Engineer: The target is a bacterial DUF1488 family protein: MNPQPKTGPVDVIRDGALKATIWENEGENGVYFSTVLARTYEDTDGRLRDTHSFTGSDLLRVAELARRAYEHVSEYRAALNHQHKADPDESLRDEYQHAM

The starting antibody Fv, with its heavy (HC) and light (LC) chains each numbered sequentially: VH: EVQLVQSGAEVKKPGASVKVSCKASGYNFTSFSIYWVRQAPGQGLEWIGEIYPKGGYTNFNEKFKSRATLTVDTSTSTAYLELSSLRSEDTAVYYCARLFLDFYWGQGTLVTVSS VL: DIQMTQSPSSLSASVGDRVTITCKASQNVNGVLAWFQQKPGKAPKGLIRSASTLASGVPSRFSGSGSGTDFTLTISSLQPEDFATYYCQQYYSESWTFGQGTKVEIK

Computed backbone of the complex, before any changes:
Amino acid sequence: MNPQPKTGPVDVIRDGALKATIWENEGENGVYFSTVLARTYEDTDGRLRDTHSFTGSDLLRVAELARRAYEHVSEYRAALNHQHKADPDESLRDEYQHAM
Amino acid sequence: EVQLVQSGAEVKKPGASVKVSCKASGYNFTSFSIYWVRQAPGQGLEWIGEIYPKGGYTNFNEKFKSRATLTVDTSTSTAYLELSSLRSEDTAVYYCARLFLDFYWGQGTLVTVSS
Amino acid sequence: DIQMTQSPSSLSASVGDRVTITCKASQNVNGVLAWFQQKPGKAPKGLIRSASTLASGVPSRFSGSGSGTDFTLTISSLQPEDFATYYCQQYYSESWTFGQGTKVEIK
């Protein structure tokens, strides 16, 4: 019997086999986002699997995926704030962070 | 009010090429991929590929990889799909889409390939 | 490629009926699945993302559930505007794939 269904990730961004998967979570202080960085490979049975081990040549591409994920999360937070109740201080902080 | 507005219908002969445009507005064009999907008459949806405008990264459905070219023009916020060596089975409505929080689809471009 | 198989291919239902459409993936898609509604001559319209998250403006009678390889779209009380074709789509792998569609018709 499978466990209760979970909300799927809100985004998957890729560079070939490398990917960043973005999850939305409920925490004590509201919604937060977590990102899983992985490399997808095919096992001996032909099924897709993920590993968190990266070769040296992967590292700069993983860094770029992390930067992209950060920008996506920033836009997700802006969209959520617009839908509910915008916190003026949070809105200013988000703009400041993006400008830096 | 994100909008994706596509170019008009095309009629082509077998062996020709077609280039469909998708002009985006209402968001930061370079931050998000544009996806291309087609639908033959009476058939389901078929993914063609994606392009990420910043840096020009692309992924393709293997079926189209040898014939499809995806490009962008960031100065006009426009994405392009070019499909070469057209055959009658390429007759379809071609859609561009942006998939992020909300789904935004272009209105579709009918491409008819007939002799 | 990950194959997506919908069931049924078509169904007939009356206004007010509870409608359930299933989508089975050939391997685990880790909840990275969307549902679309399409009416004749129109572009698809997003209903569900991430297996269960309702898109903005979609009525609450629509819901999505499932995990792993098995997913379900449910319409709790079918309305006249819900007669359409419904597609599932995985975007877990590099290559997106769609189910073949389920046509929901008036009985």
């Amino acid at each position: 019997m499978n466990p209760q269904p979970k909300t799927g990730p809100v985004d998957v961004i890729r560079d070939g086999a490398l990917k960043a998967t973005i999850w939305e979570n409920e925490g004590e202080n509201g919604v937060y986002f977590s990102t899983v960085l992985a490399r997808t490979y095919e096992d001996t049975d032909g099924r897709l699997r993920d590993t968190h081990s990266f070769t040296g040549s992967d590292l700069l591409r993983v860094a770029e995926l992390a930067r992209r994920a950060y920008e996506h999360v920033s836009e997700y937070r802006a969209a959520l704030n617009h839908q509910h109740k915008a916190d003026p201080d949070e809105s200013l902080r988000d703009e400041y962070q993006h400008a830096m | 009010e994100v909008q994706l507005v596509q170019s008009g219908a095309e009629v082509k002969k077998p062996g020709a090429s077609v280039k469909v445009s998708c002009k985006a507005s209402g968001y930061n064009f370079t931050s998000f991929s544009i996806y291309w999907v087609r639908q033959a008459p009476g058939q389901g949806l078929e993914w063609i590929g994606e392009i990420y405008p910043k840096g020009g990264y692309t992924n393709f459905n293997e079926k189209f990889k040898s014939r499809a070219t995806l490009t962008v023009d960031t100065s006009t916020s426009t994405a392009y799909l070019e499909l070469s060596s057209l055959r009658s089975e390429d007759t379809a409505v071609y859609y561009c889409a942006r998939l992020f929080l909300d789904f935004y689809w272009g209105q579709g471009t009918l491409v008819t390939v007939s002799s | 490629d990950i194959q997506m198989t919908q069931s049924p291919s078509s169904l007939s239902a009356s206004v007010g009926d509870r409608v359930t459409i299933t989508c089975k993936a050939s391997q685990n898609v880790n909840g990275v699945l969307a549902w679309f509604q399409q009416k004749p001559g129109k572009a698809p319209k997003g209903l569900i993302r991430s297996a269960s998250t309702l898109a903005s403006g979609v009525p609450s009678r629509f819901s999505g559930s499932g995990s792993g390889t098995d997913f379900t779209l449910t319409i709790s009380s079918l309305q006249p505007e819900d007669f359409a074709t419904y597609y599932c789509q995985q975007y877990y792998s590099e290559s997106w794939t769609f189910g073949q569609g389920t046509k929901v018709e008036i009985k």

All structures and binding changes here are computed predictions, not laboratory measurements.

Is predicted binding lower or higher after HC F100D and LC Y92K?

Analyst: Far lower. HC F100, in CDR-H3, originally rests against the target's helical E75 and Y76, while LC Y92, in CDR-L3, hydrogen-bonds with target R14 and D50. The variant has no reliable pose, though aspartate near E75 and lysine near R14 could both bring repulsion.

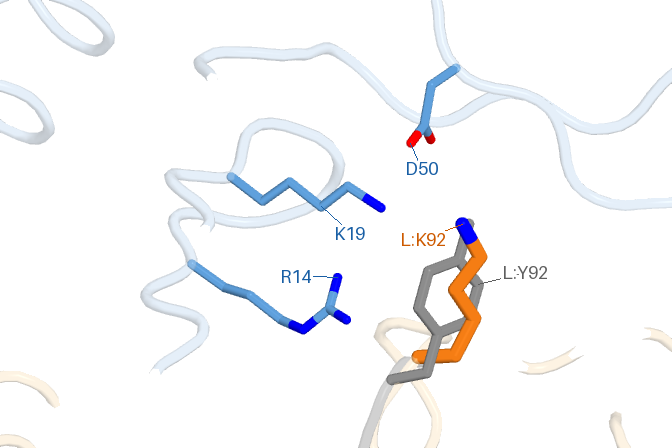
LC Y92K with target R14, K19 and D50, showing the old side chain in gray, the new in orange and target residues in blue. Throughout, dashed lines are the polar contacts of just the one model drawn; the text counts only contacts that most of the models share.

Engineer: Is HC Y52I with LC E94S likely to strengthen binding?

Analyst: No, it probably weakens it. HC Y52 in CDR-H2 lies against target R68, and LC E94 in CDR-L3 against G16. Losing a flat ring beside arginine may hurt, but the variant's placement is too uncertain to tell.

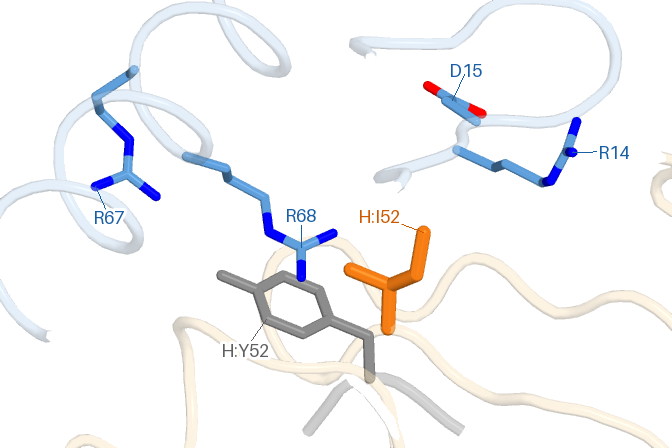
HC Y52I with target R14, D15, R67 and R68.

Engineer: What would you expect from HC L99R+F103H?

Analyst: Stronger binding, probably. Neither original CDR-H3 residue holds a steady contact. HC R99 now forms a salt bridge with target D11 and a hydrogen bond to the V12 backbone, while HC H103 stays unengaged. Arginine's reach and charge plausibly explain the gain, though the swaps come together. Both enter the current lead.

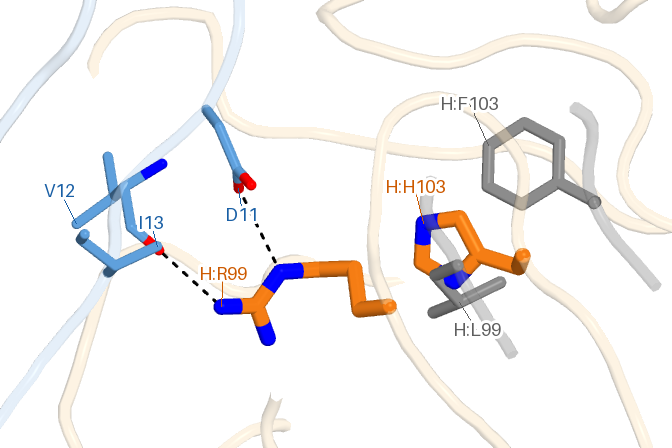
HC L99R+F103H with target D11, V12 and I13.

Engineer: Does predicted binding fall or rise with HC S31L+Y57F and LC V32A?

Analyst: It rises sharply. In CDR-H1, HC L31 trades serine's hydrogen bond to target E71 for packing against E71 and E75, whose carbon stems can accommodate leucine. HC F57 in CDR-H2 stays against target D15, and LC A32 in CDR-L1 keeps P9 but releases V12.

The pose shifts: HC F100 exchanges target H72 for A79, HC L101 reaches L80, and LC N30 meets W23. Credit cannot be divided, and all three swaps carry forward.

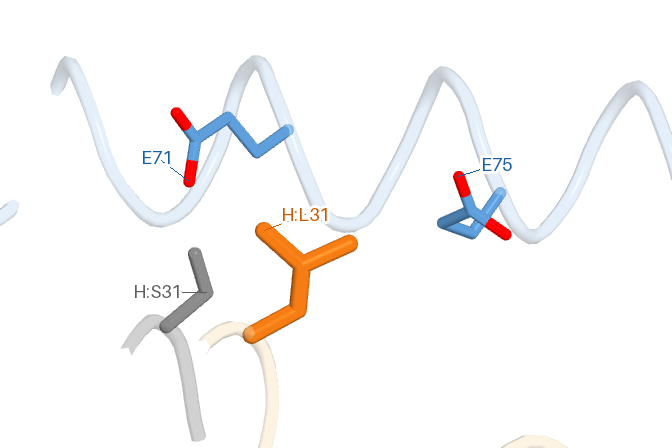
HC S31L with target E71 and E75.

Engineer: Are HC K54Q and LC G31Q likely to help?

Analyst: No, they probably weaken binding greatly. The swap at HC K54, in CDR-H2, removes a positive charge near target R67, but also near acidic E71. LC G31 in CDR-L1 only grazes target G8 and P9, where glutamine might not fit. No dependable pose emerges to settle it.

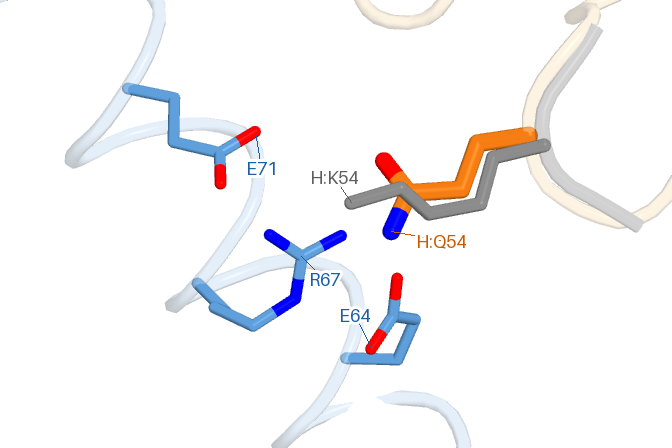
HC K54Q with target E64, R67 and E71, the variant overlaid on the earlier design's pose.

Engineer: What should we expect from LC N30D+G31D?

Analyst: Much weaker binding, likely. LC N30 rests on target W23, whereas its replacement puts a negative charge near target D50. LC D31 presses against target G8, and LC A32 loses P9. Repulsion and crowding may both contribute.

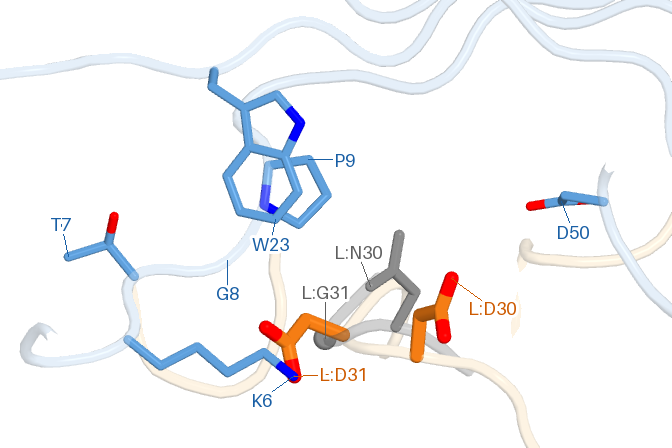
LC N30D+G31D with target K6, T7, G8, P9, W23 and D50.

Engineer: Is predicted binding lower or higher after LC S50W+S56N+E94D?

Analyst: Much lower. In CDR-L2, tryptophan covers target G8, P9, V12 and W23, but loses LC S50's hydrogen bonds to the G8 and P9 backbone. LC N56 drops serine's faint touch on target Q83, and the shorter LC D94 keeps G16 but loses R14. The pose shifts, pulling CDR-H3 off target A79 and L80, perhaps because the large ring displaces the binder.

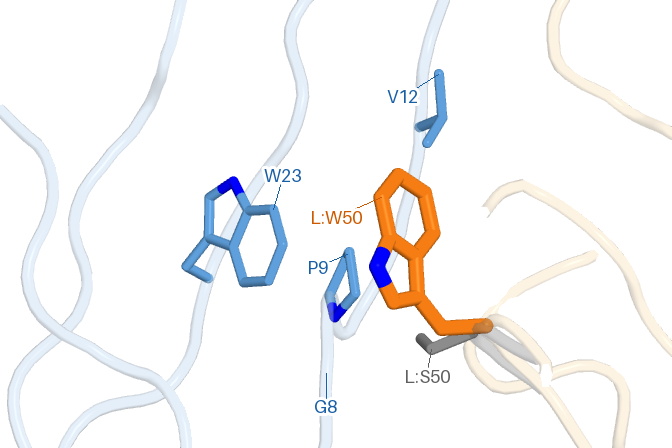
LC S50W with target G8, P9, V12 and W23, the old binder overlaid on the new pose.

Engineer: Is HC L101F with LC Y92L+E94Q likely to strengthen binding?

Analyst: No, it is probably neutral. HC F101 in CDR-H3 extends leucine's packing on target Y76 and L80 to V10, F33 and A79. LC L92 keeps the backbone bond to target R14 but loses L48 and D50, while LC Q94 retains R14 and G16. Gains and losses may cancel, and the current lead stays.

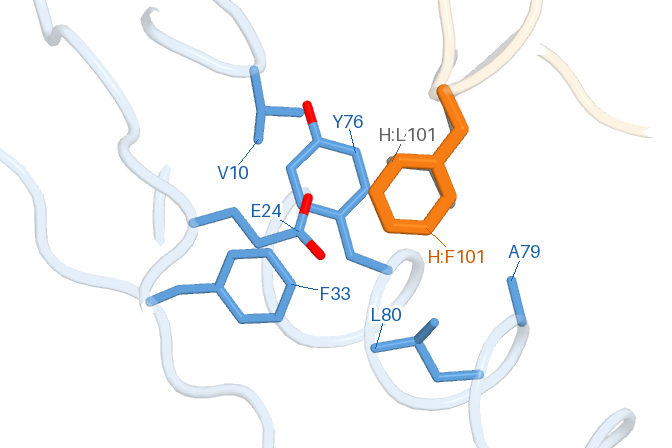
HC L101F with target V10, E24, F33, Y76, A79 and L80.

Engineer: What would you expect with HC Y52H and LC T53A?

Analyst: Roughly unchanged binding. Histidine keeps a flat ring against target R68 and adds a hydrogen bond to it. LC A53 in CDR-L2 loses a marginal touch on target T7, which LC S50 and S52 now engage. Both swaps seem tolerated, but neither is kept.

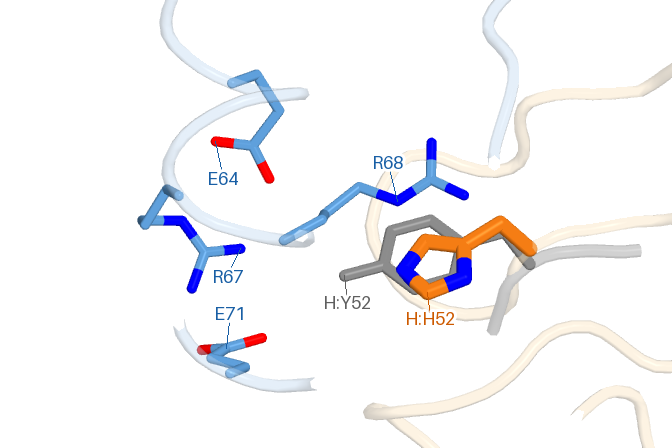
HC Y52H with target E64, R67, R68 and E71.

Engineer: Does predicted binding go down or up with LC S50K+Y92L?

Analyst: Down. Lysine spreads along target T7 to V10 and pairs with E24, but LC R49 loses its own salt bridge to E24, and the hydrogen bond to target P9's backbone disappears. LC L92 again gives up target L48 and D50. The new charge pair may merely replace an existing one.

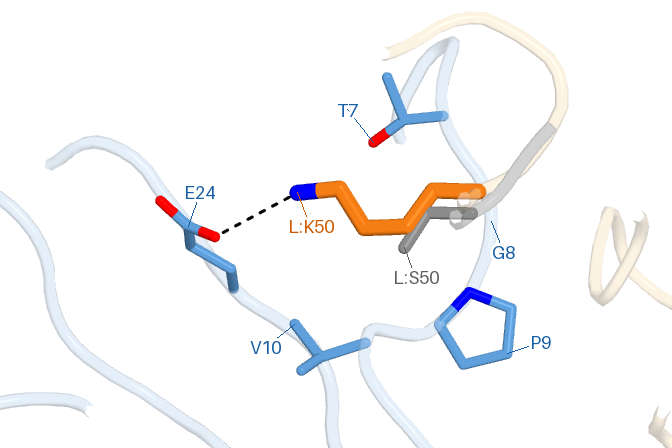
LC S50K with target T7, G8, P9, V10 and E24.

Engineer: Is HC L31Y+R99L likely to improve binding?

Analyst: No, it probably weakens it. HC Y31 still lies against target E71 and E75, but HC L99 cannot form the salt bridge to D11. The pose moves, and CDR-H3 loses target E75, A79 and L80. This fits an anchoring role for arginine, though tyrosine could share responsibility.

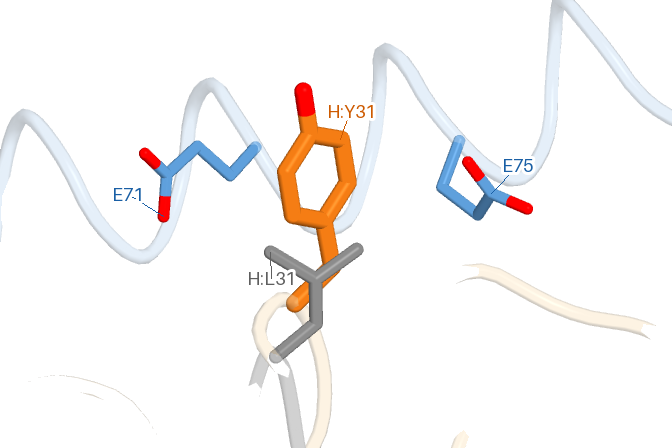
HC L31Y with target E71 and E75.

Engineer: What would you expect from HC F57T and LC G31M?

Analyst: Far weaker binding, likely. Threonine hardly reaches target D15, which the ring covers. Methionine settles against target G8, while its neighbors LC N30 and A32 lose W23 and P9. I infer that a side chain at LC 31 may push this loop away, though the missing ring could matter too.

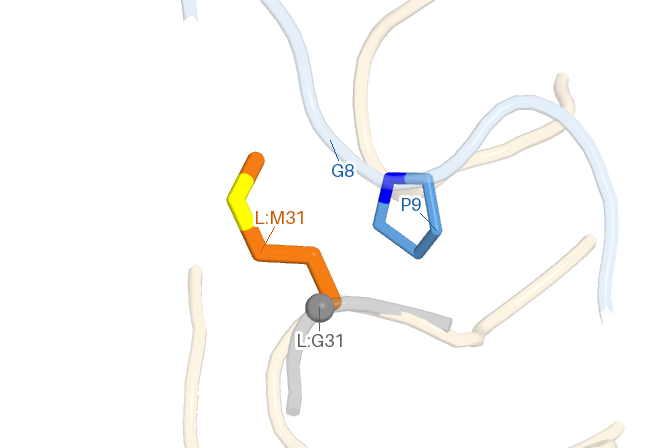
LC G31M with target G8 and P9.

Engineer: Is predicted binding lower or higher with LC N30S+G31D?

Analyst: Far lower. Without a trustworthy pose, the fate of the contacts with target W23, G8 and P9 is unknown. Every variant replacing LC G31 so far fares badly, suggesting a need for glycine's small size or flexibility, although each includes another swap.

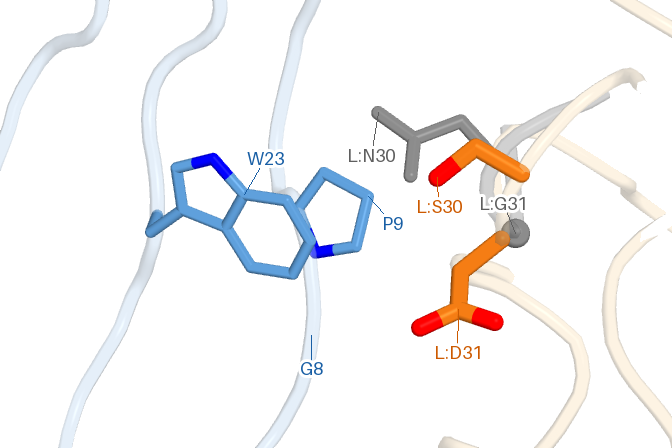
LC N30S+G31D with target G8, P9 and W23.

Engineer: Are HC F57Y and LC Y91L likely to strengthen binding?

Analyst: No, they probably weaken it. HC Y57 still covers target D15. In CDR-L3, LC Y91 hydrogen-bonds to the target's P9 backbone and lies against D11 and V12, whereas leucine only brushes V12. That loss looks the likelier cause, but it is not isolated.

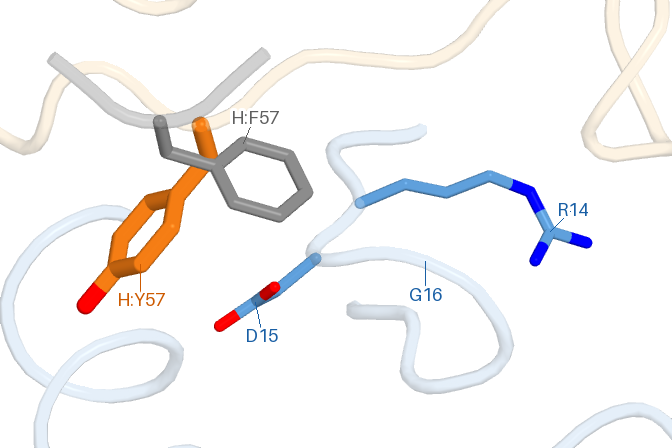
HC F57Y with target R14, D15 and G16.

Engineer: What should we expect from HC F57Y with LC Y92E+S93E?

Analyst: Weaker binding, likely. HC Y57 keeps target D15. LC E92 retains the backbone bond to target R14 and gains a salt bridge with K19, but loses tyrosine's contacts with L48 and D50. LC E93, like serine, scarcely touches the target, and LC Q27 loses its packing on L48. These contacts do not single out a cause.

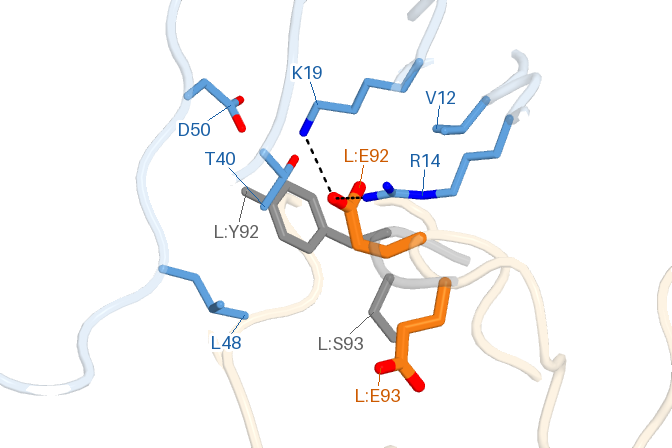
LC Y92E+S93E with target V12, R14, K19, T40, L48 and D50.

Engineer: Is predicted binding lower or higher after HC F32I and LC Y92E?

Analyst: Higher. LC E92 now forms salt bridges with target R14 and K19, despite acidic D50 nearby. In CDR-H1, isoleucine gives up phenylalanine's packing on target H72 and only skims E75, but HC Y52 gains H72 and E71, and HC K54 settles against E71. Since LC Y92E also appears in a weaker variant, any benefit seems to depend on its companions. Both swaps join the current lead.

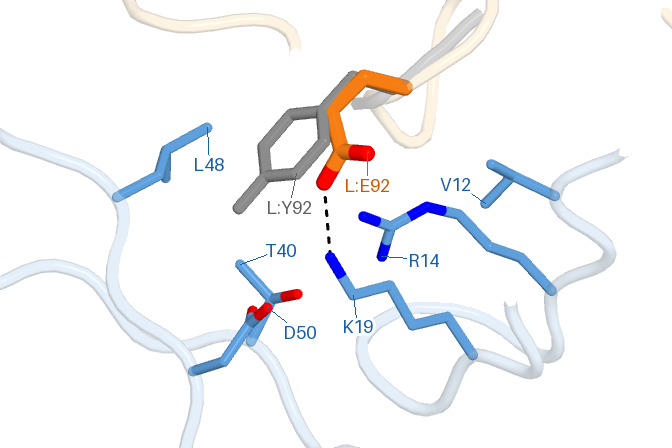
LC Y92E with target V12, R14, K19, T40, L48 and D50.

Engineer: Which design comes out best overall?

Analyst: The one with HC S31L+F32I+Y57F+L99R+F103H and LC V32A+Y92E, predicted to bind far better than the start: VH: EVQLVQSGAEVKKPGASVKVSCKASGYNFTLISIYWVRQAPGQGLEWIGEIYPKGGFTNFNEKFKSRATLTVDTSTSTAYLELSSLRSEDTAVYYCARRFLDHYWGQGTLVTVSS VL: DIQMTQSPSSLSASVGDRVTITCKASQNVNGALAWFQQKPGKAPKGLIRSASTLASGVPSRFSGSGSGTDFTLTISSLQPEDFATYYCQQYESESWTFGQGTKVEIK

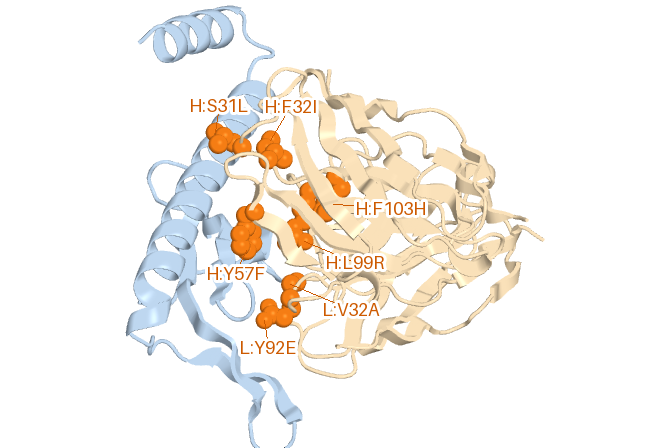
The whole final complex, with the target pale blue, the binder pale orange and side chains differing from the start as orange spheres.

Engineer: What does this target want from a binder?

Analyst: Along the target helix, the predictions favor hydrophobic packing: HC L31 against E71 and E75, with HC F100 and L101 around Y76. They favor rings at HC 52 and 57, beside target R68 and D15, and tyrosine at LC 91, over D11 and V12.

Favored charge pairs are HC R99 with target D11, HC K54 with E71, LC R49 with E24 and, depending on context, LC E92 with R14 and K19.

Near the target's G8 and P9 loop, they favor small residues: LC G31, A32 and S50. They argue against bulk there, against aspartate at LC 30 or HC 100, and against trading established backbone hydrogen bonds for broader packing. Because the swaps come in groups, each single-position preference remains an inference.